The target is a YdhG-like domain-containing protein from a Saprospiraceae bacterium.

Target sequence: MNYELFLDGLHQNQQLLIEIINQQLLSFPEITRKMRYKIPFYDYKSWICYLNPVKPDKVEMCYFRGKQLSNVQGLLEDRGRKLVSGVMLEDPRNLPMEALLDIFAEAVILDEEVNKKKS

Starting minibinder: MEERAYEVDYSSKGIEHRVIIGSENGKLVFEARLVGDNEPIVHWEYDDAEDMIADLREGFVNAIFDNPDADRAALMRVFEEQRAAVERLDPRR

Structure prediction before any mutation:
Amino acid sequence: MNYELFLDGLHQNQQLLIEIINQQLLSFPEITRKMRYKIPFYDYKSWICYLNPVKPDKVEMCYFRGKQLSNVQGLLEDRGRKLVSGVMLEDPRNLPMEALLDIFAEAVILDEEVNKKKS
Amino acid sequence: MEERAYEVDYSSKGIEHRVIIGSENGKLVFEARLVGDNEPIVHWEYDDAEDMIADLREGFVNAIFDNPDADRAALMRVFEEQRAAVERLDPRR
Repeated sequence: MNYELFLDGLHQNQQLLIEIINQQLLSFPEITRKMRYKIPFYDYKSWICYLNPVKPDKVEMCYFRGKQLSNVQGLLEDRGRKLVSGVMLEDPRNLPMEALLDIFAEAVILDEEVNKKKS
Repeated sequence: MEERAYEVDYSSKGIEHRVIIGSENGKLVFEARLVGDNEPIVHWEYDDAEDMIADLREGFVNAIFDNPDADRAALMRVFEEQRAAVERLDPRR
């Protein structure tokens, strides 16, 4: 499934949320988007995060190593998950973008460090 | 998930994740989750094995080998090897 077909199947609010986040994340150097499990994943050296539609009209921005992130912004919620944490995105007109991008940047730094230790 | 016909761990770009085929609430289920996490990344439900096979054959998993054709081939081999187990879970059998 390509990204455009994925978007076409979503609620308009979800489309807006994902398009805004997608554009911001792809502005980071060496970040790529790949469709895995029918949803968009964002990669650096490993998988960083994915955007998961939550019916009817929300999107959760989920981090694979979320429990290892600082959460100084107070936005990440694990909801009882042991590894993943995410931020529920509701209103495209009122996204805490600076905080969201700070979380993403921290996740990229963590990914860099984890992958250095594997060498 | 109430019963499992397939459960295998993969290392993809340094991320350990688990692919599960099983049954839940009268449906065939495909799940993926991080190894060690208690919630799935995705949870797909199917009415029967033909629906599941058709969906998996589309190559939209793209997470095992980071190549849709290789992923599809691997999943089709798994299904063929576990066909009897998956078919016993099929609610329409």

All structures and binding outcomes described here are computational predictions, and none comes from an assay.

## Step 1: H17D, V42G, D66L

Together, the binder substitutions H17D, V42G and D66L are predicted to impair binding. D17 keeps the hydrogen bond to target Y37 and gains a salt bridge to R36, but loses W47. G42 gives up contact with target Y37, and L66 forfeits salt bridges to K34 and R36. Any of these losses could matter. The starting design remains the template, the best design so far, against which each step is compared.

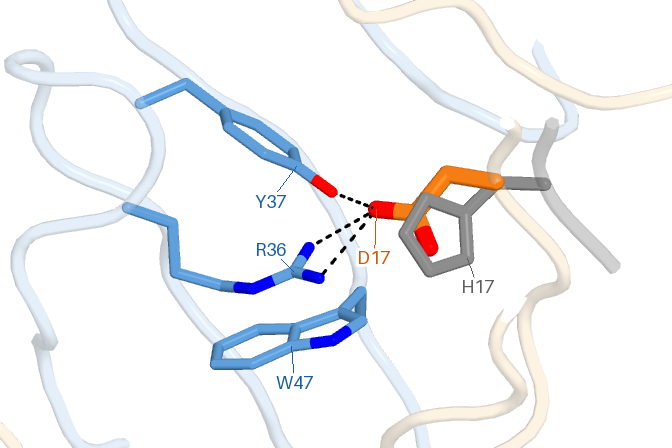
H17D beside target R36, Y37 and W47, with the old side chain gray, the new one orange and target residues blue. Each close-up shows one of several predicted models, with close polar atoms joined by dashes; some don't hold up in repeat predictions, and the text doesn't count them.

## Step 2: D66W

D66W is predicted to be tolerated, leaving binding about the same. This loop position trades its salt bridges with target K34 and R36 for contact with N2. Those charge pairs therefore seem dispensable, or at least replaceable. The template is unchanged.

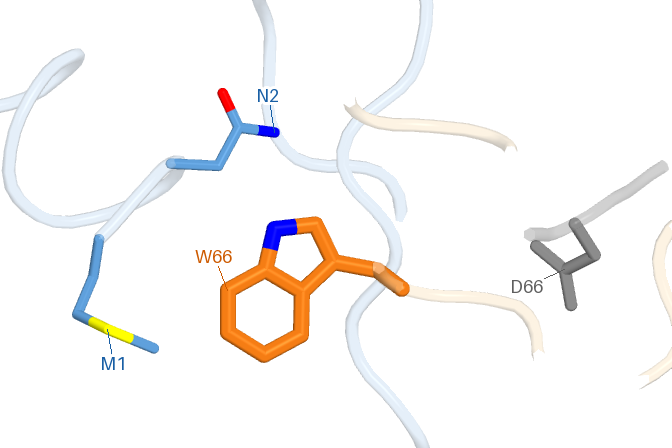
D66W near target M1 and N2, with the old binder overlaid on the new pose.

## Step 3: K13E, D37P, V42I

With K13E, D37P and V42I, the design is predicted to bind worse. E13 pairs with target K34 and R36 but abandons D43, S46 and W47, while I42 adds contact with I39. P37 cannot reproduce the aspartate's hydrogen bonds to the target backbone at K82, L83 and V84. The pose also shifts, further obscuring the cause, and the substitutions are dropped.

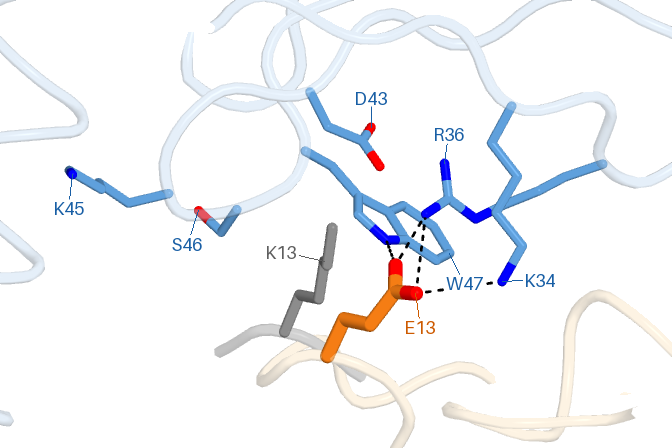
K13E with target K34, R36, D43, S46 and W47.

## Step 4: I41M, V42K, D55F

Combining I41M, V42K and D55F is predicted to be damaging. On the binder's fourth strand, M41 adds contact with target F64, and K42 reaches I39 and hydrogen-bonds to N52. On the first helix, F55 still touches target K38 but cannot form a salt bridge. That lost pairing may outweigh the additions. The template stays.

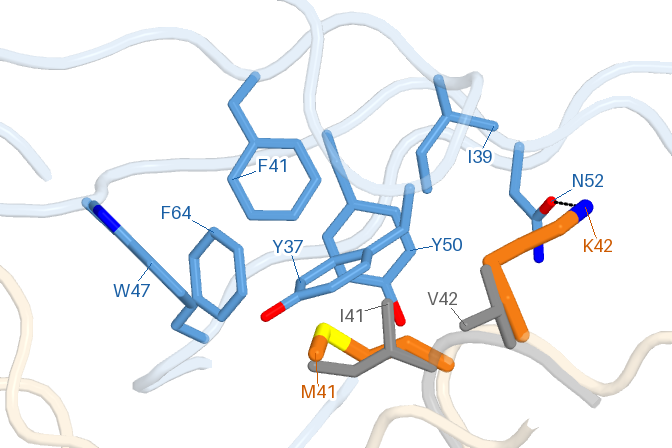
I41M and V42K among target Y37, I39, Y50, N52 and F64.

## Step 5: F30Y

F30Y makes no appreciable difference to predicted binding. Either ring on the binder's third strand rests against target Y37, and the added hydroxyl finds no hydrogen-bond partner on the target. The template retains phenylalanine.

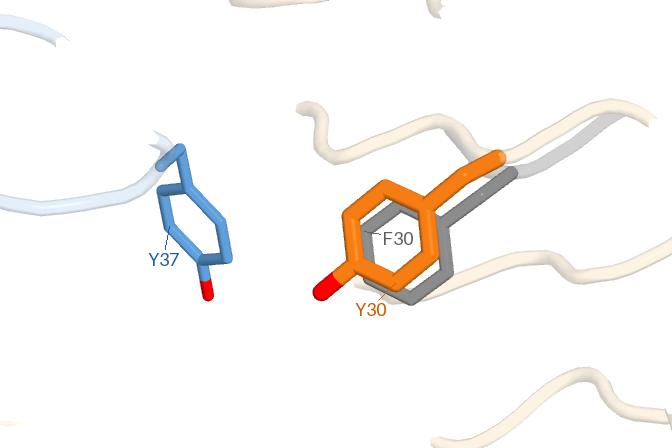
F30Y beside target Y37.

## Step 6: A63L

A63L is predicted to be neutral. Like alanine, leucine on the binder's second helix contacts target R36 and Y37, although it loses W47. There appears to be room for a larger aliphatic group without any reward for it, and A63 stays.

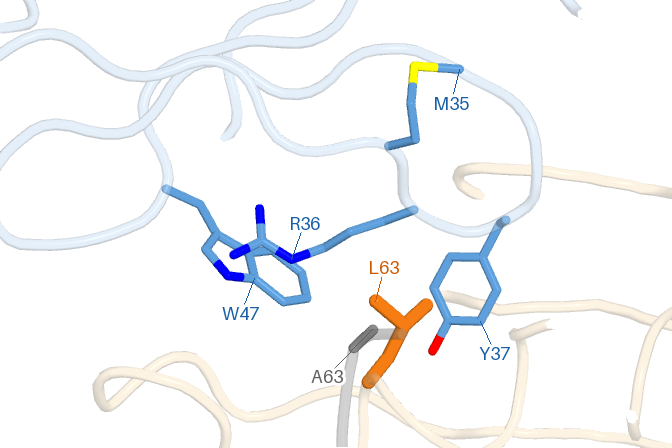
A63L with target R36, Y37 and W47.

## Step 7: G36V

G36V is predicted to impair binding severely. The loop glycine only grazes target K82 and L83, whereas valine lies against L83 as binder L34 loses that contact. Glycine can adopt backbone angles that valine disfavors, so the substitution may distort the loop carrying binder D37. It is discarded.

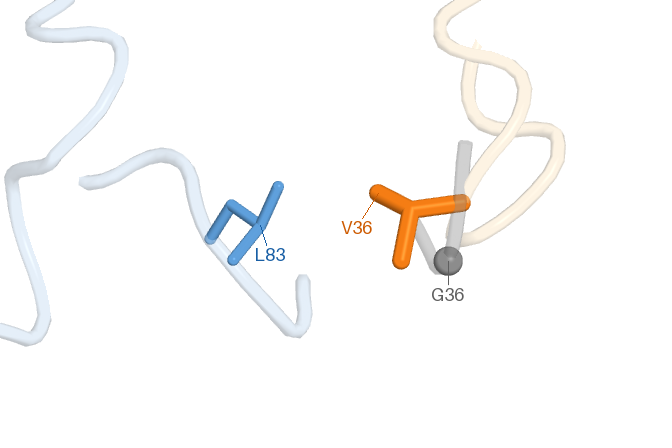
G36V next to target L83.

## Step 8: S12I

S12I is predicted to improve binding. Both side chains, on the binder's first strand, touch target W47, and isoleucine offers its ring more nonpolar surface. Elsewhere, binder I41 gains contacts with target F41 and F64 and a backbone hydrogen bond to N52, so the benefit may be indirect. This design becomes the template.

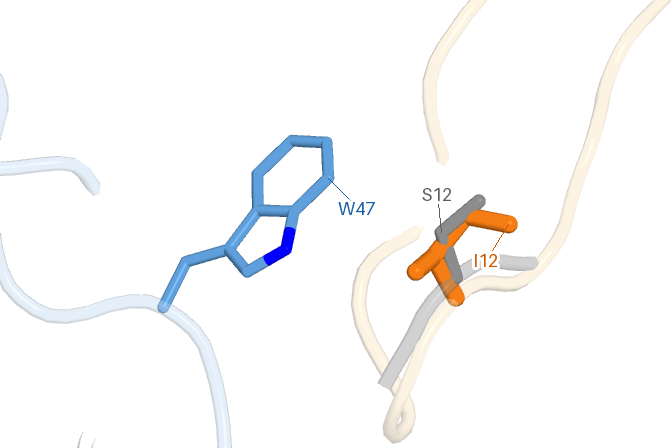
S12I beside target W47.

## Step 9: D37Y

The D37Y variant is predicted to bind far worse. Tyrosine still touches target K82 and L83 but loses the hydrogen bonds to the backbone of K82, L83 and V84. A carboxylate is well suited to accepting bonds from successive backbone NH groups, which probably explains the cost. Binder E39 picks up some of these bonds, apparently without compensating. The template keeps D37.

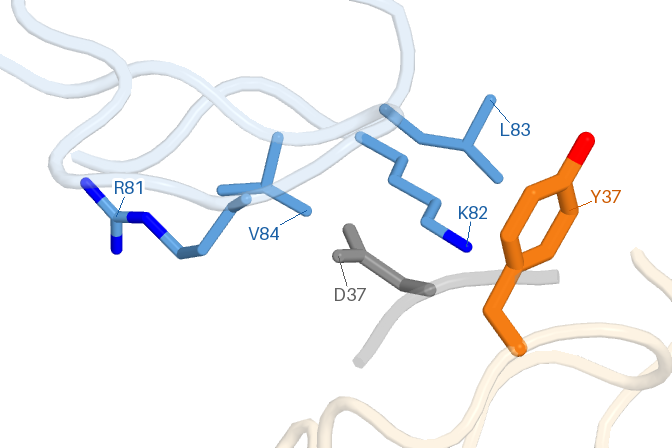
D37Y at the target loop spanning R81 to V84.

## Step 10: I12K

I12K is predicted to be tolerated, with little change in binding. Lysine loses the contact with target W47 and sits near the like-charged R36. The contacts do not explain why this costs nothing, and they caution against crediting the gain from S12I to W47 alone. I12 is retained.

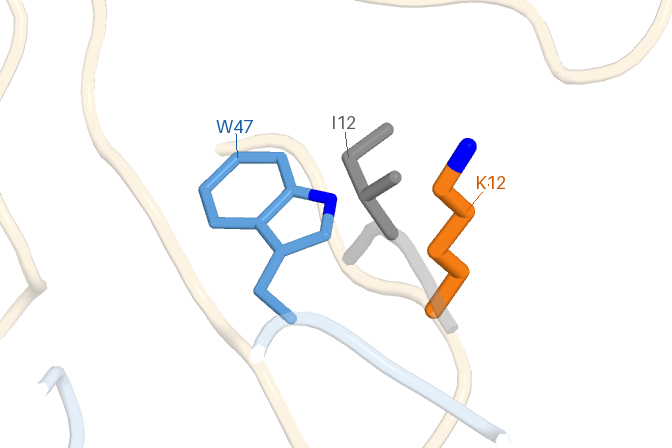
I12K near target W47.

## Step 11: N38I, E39Y, F60L

N38I, E39Y and F60L are together predicted to be highly damaging. I38 touches target K82 but loses the hydrogen bonds to the G80 and K82 backbone, while Y39 preserves contact with R81. On the second helix, L60 gives up the phenylalanine's hold on target Y37 and K38. Two separate patches suffer, so neither can be singled out. The template stands.

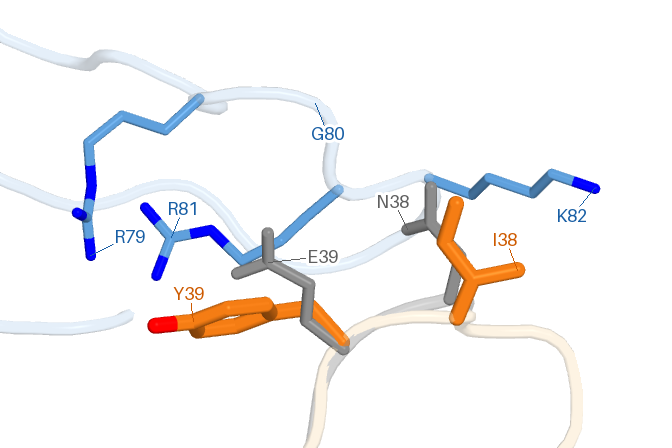
N38I and E39Y by target G80, R81 and K82.

## Step 12: K13G, D37E, N38D

Introducing K13G, D37E and N38D is predicted to impair binding greatly. G13 loses the salt bridge to target D43. E37 preserves the backbone hydrogen bonds to target K82, L83 and V84, while D38 swaps its bonds to the G80 and K82 backbone for a salt bridge with K82. The new charge pair may be a poor replacement, or the glycine may loosen its loop. None is carried forward.

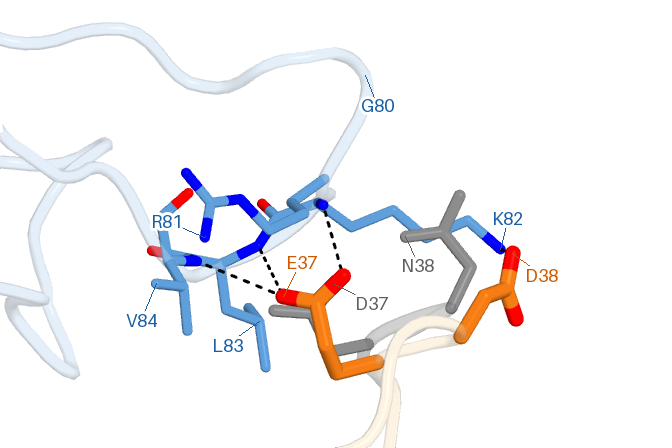
D37E and N38D along target G80 to V84.

## Step 13: L34S, I41T, D66E

The design carrying L34S, I41T and D66E is predicted to bind much worse. S34 loses target F64, and T41 loses both F41 and F64, while position 66 remains peripheral. Placing small polar groups against this aromatic patch is the likely cost. The template is kept.

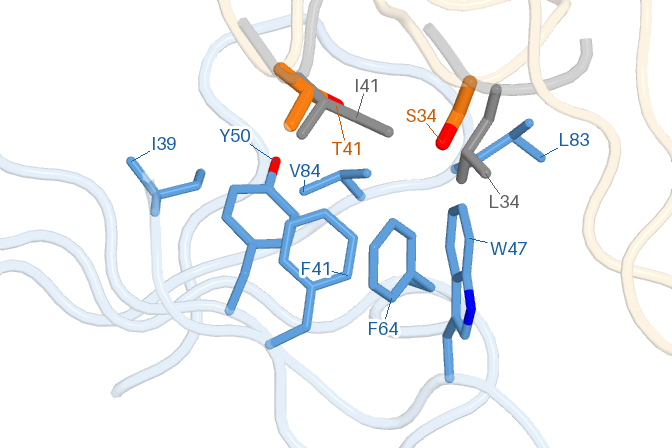
L34S and I41T facing target F41, Y50, F64 and L83.

## Step 14: H17V, R33M, D37E

H17V, R33M and D37E are jointly predicted to be advantageous. V17, on the second strand, keeps contact with target W47 but gives up Y37. Position 33 has no lasting target contact before or after. E37 maintains the backbone hydrogen bonds to target K82, L83 and V84 and also reaches R81. No substitution earns the credit alone, but the result points to K13G or N38D as the likelier problem in step 12. All three enter the template.

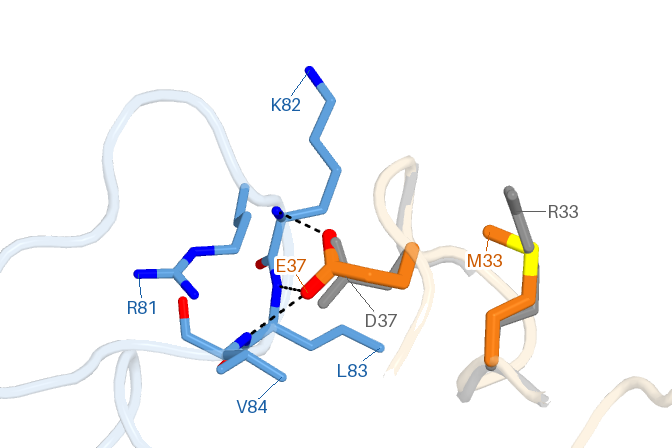
D37E and R33M with target R81, K82, L83 and V84.

## Step 15: A63W

A63W is predicted to be very damaging. Tryptophan loses the alanine's contacts with target R36 and Y37, and binder F60 also separates from Y37 and K38. Since leucine was tolerated, the indole probably exceeds the available space and displaces the helix. Alanine stays.

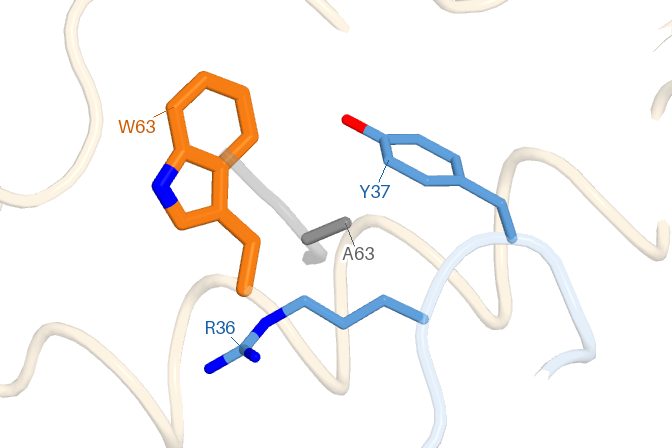
A63W near target R36 and Y37.

## Step 16: G14V, N38H, F60L

With G14V, N38H and F60L, the design is predicted to bind far worse. V14 gains contact with target V114 and K118, but H38 loses the hydrogen bond to the G80 backbone, and L60 again leaves Y37 and K38. As in step 11, positions 38 and 60 change together, so their effects cannot be separated. The template is unaltered.

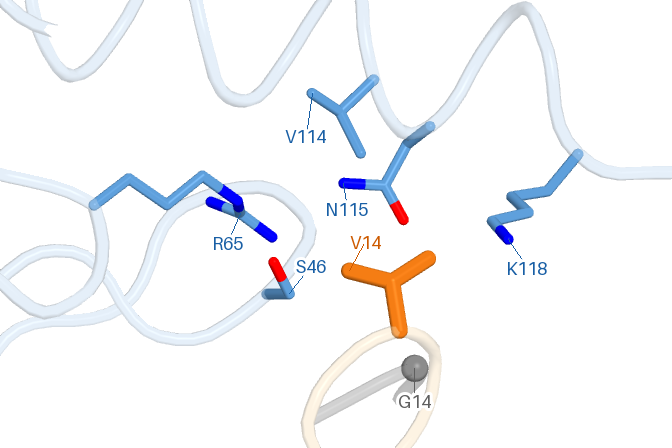
G14V near target V114 and K118.

## Step 17: E39A, I41L, I64V

E39A, I41L and I64V are predicted to impair binding. A39 hardly reaches target R81, L41 keeps Y50 and F64 but loses F41, and V64 gives up a marginal contact with Y37. Binder F60 also loses target Y37 and K38. Several modest losses may add up, and the substitutions are not adopted.

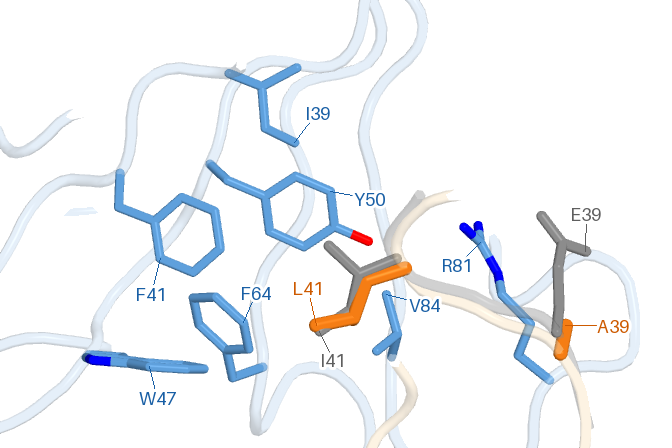
I41L and E39A with target F41, Y50, F64 and R81.

## What the target wants

The best design comes from step 14. It carries S12I, H17V, R33M and D37E and is predicted to bind far better than the start, with a confidently modelled interface.

Final minibinder: MEERAYEVDYSIKGIEVRVIIGSENGKLVFEAMLVGENEPIVHWEYDDAEDMIADLREGFVNAIFDNPDADRAALMRVFEEQRAAVERLDPRR

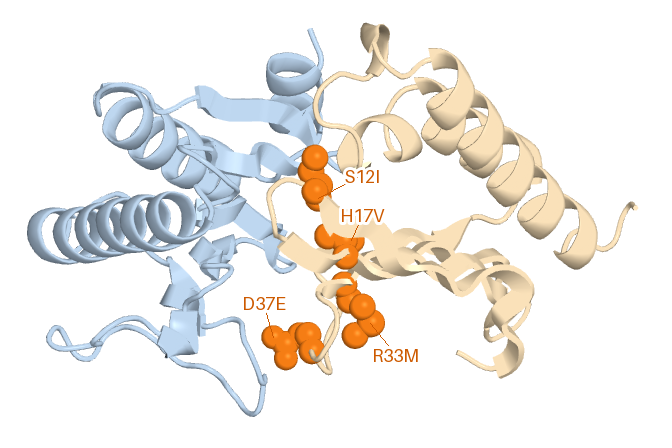
The final complex, with the target pale blue, the binder pale orange and side chains that differ from the start shown as orange spheres.

The predictions favor a carboxylate at binder position 37, aspartate or glutamate, to hydrogen-bond with the target backbone from K82 to V84. They also favor glycine just before it. Keeping N38 and its bond to target G80 looks prudent, although it was only ever replaced alongside other residues.

The target's aromatic residues are best met by nonpolar side chains in these models. Binder I12, I15 and V17 cover target W47, though lysine also serves at position 12. Binder L34 and I41 share the patch formed by target F41, Y50, F64 and L83. Binder F30, A32, V42, F60 and A63 surround target Y37, while binder D55 pairs with neighboring K38. Support for keeping L34, I41, V42, D55 and F60 comes from combined substitutions and is therefore tentative.

The predictions argue most clearly against valine at binder position 36, tyrosine at 37 and tryptophan at 63. They also discourage small polar residues at 34 and 41. Tyrosine at 30, leucine at 63 and tryptophan at 66 are predicted to be tolerated but bring no gain.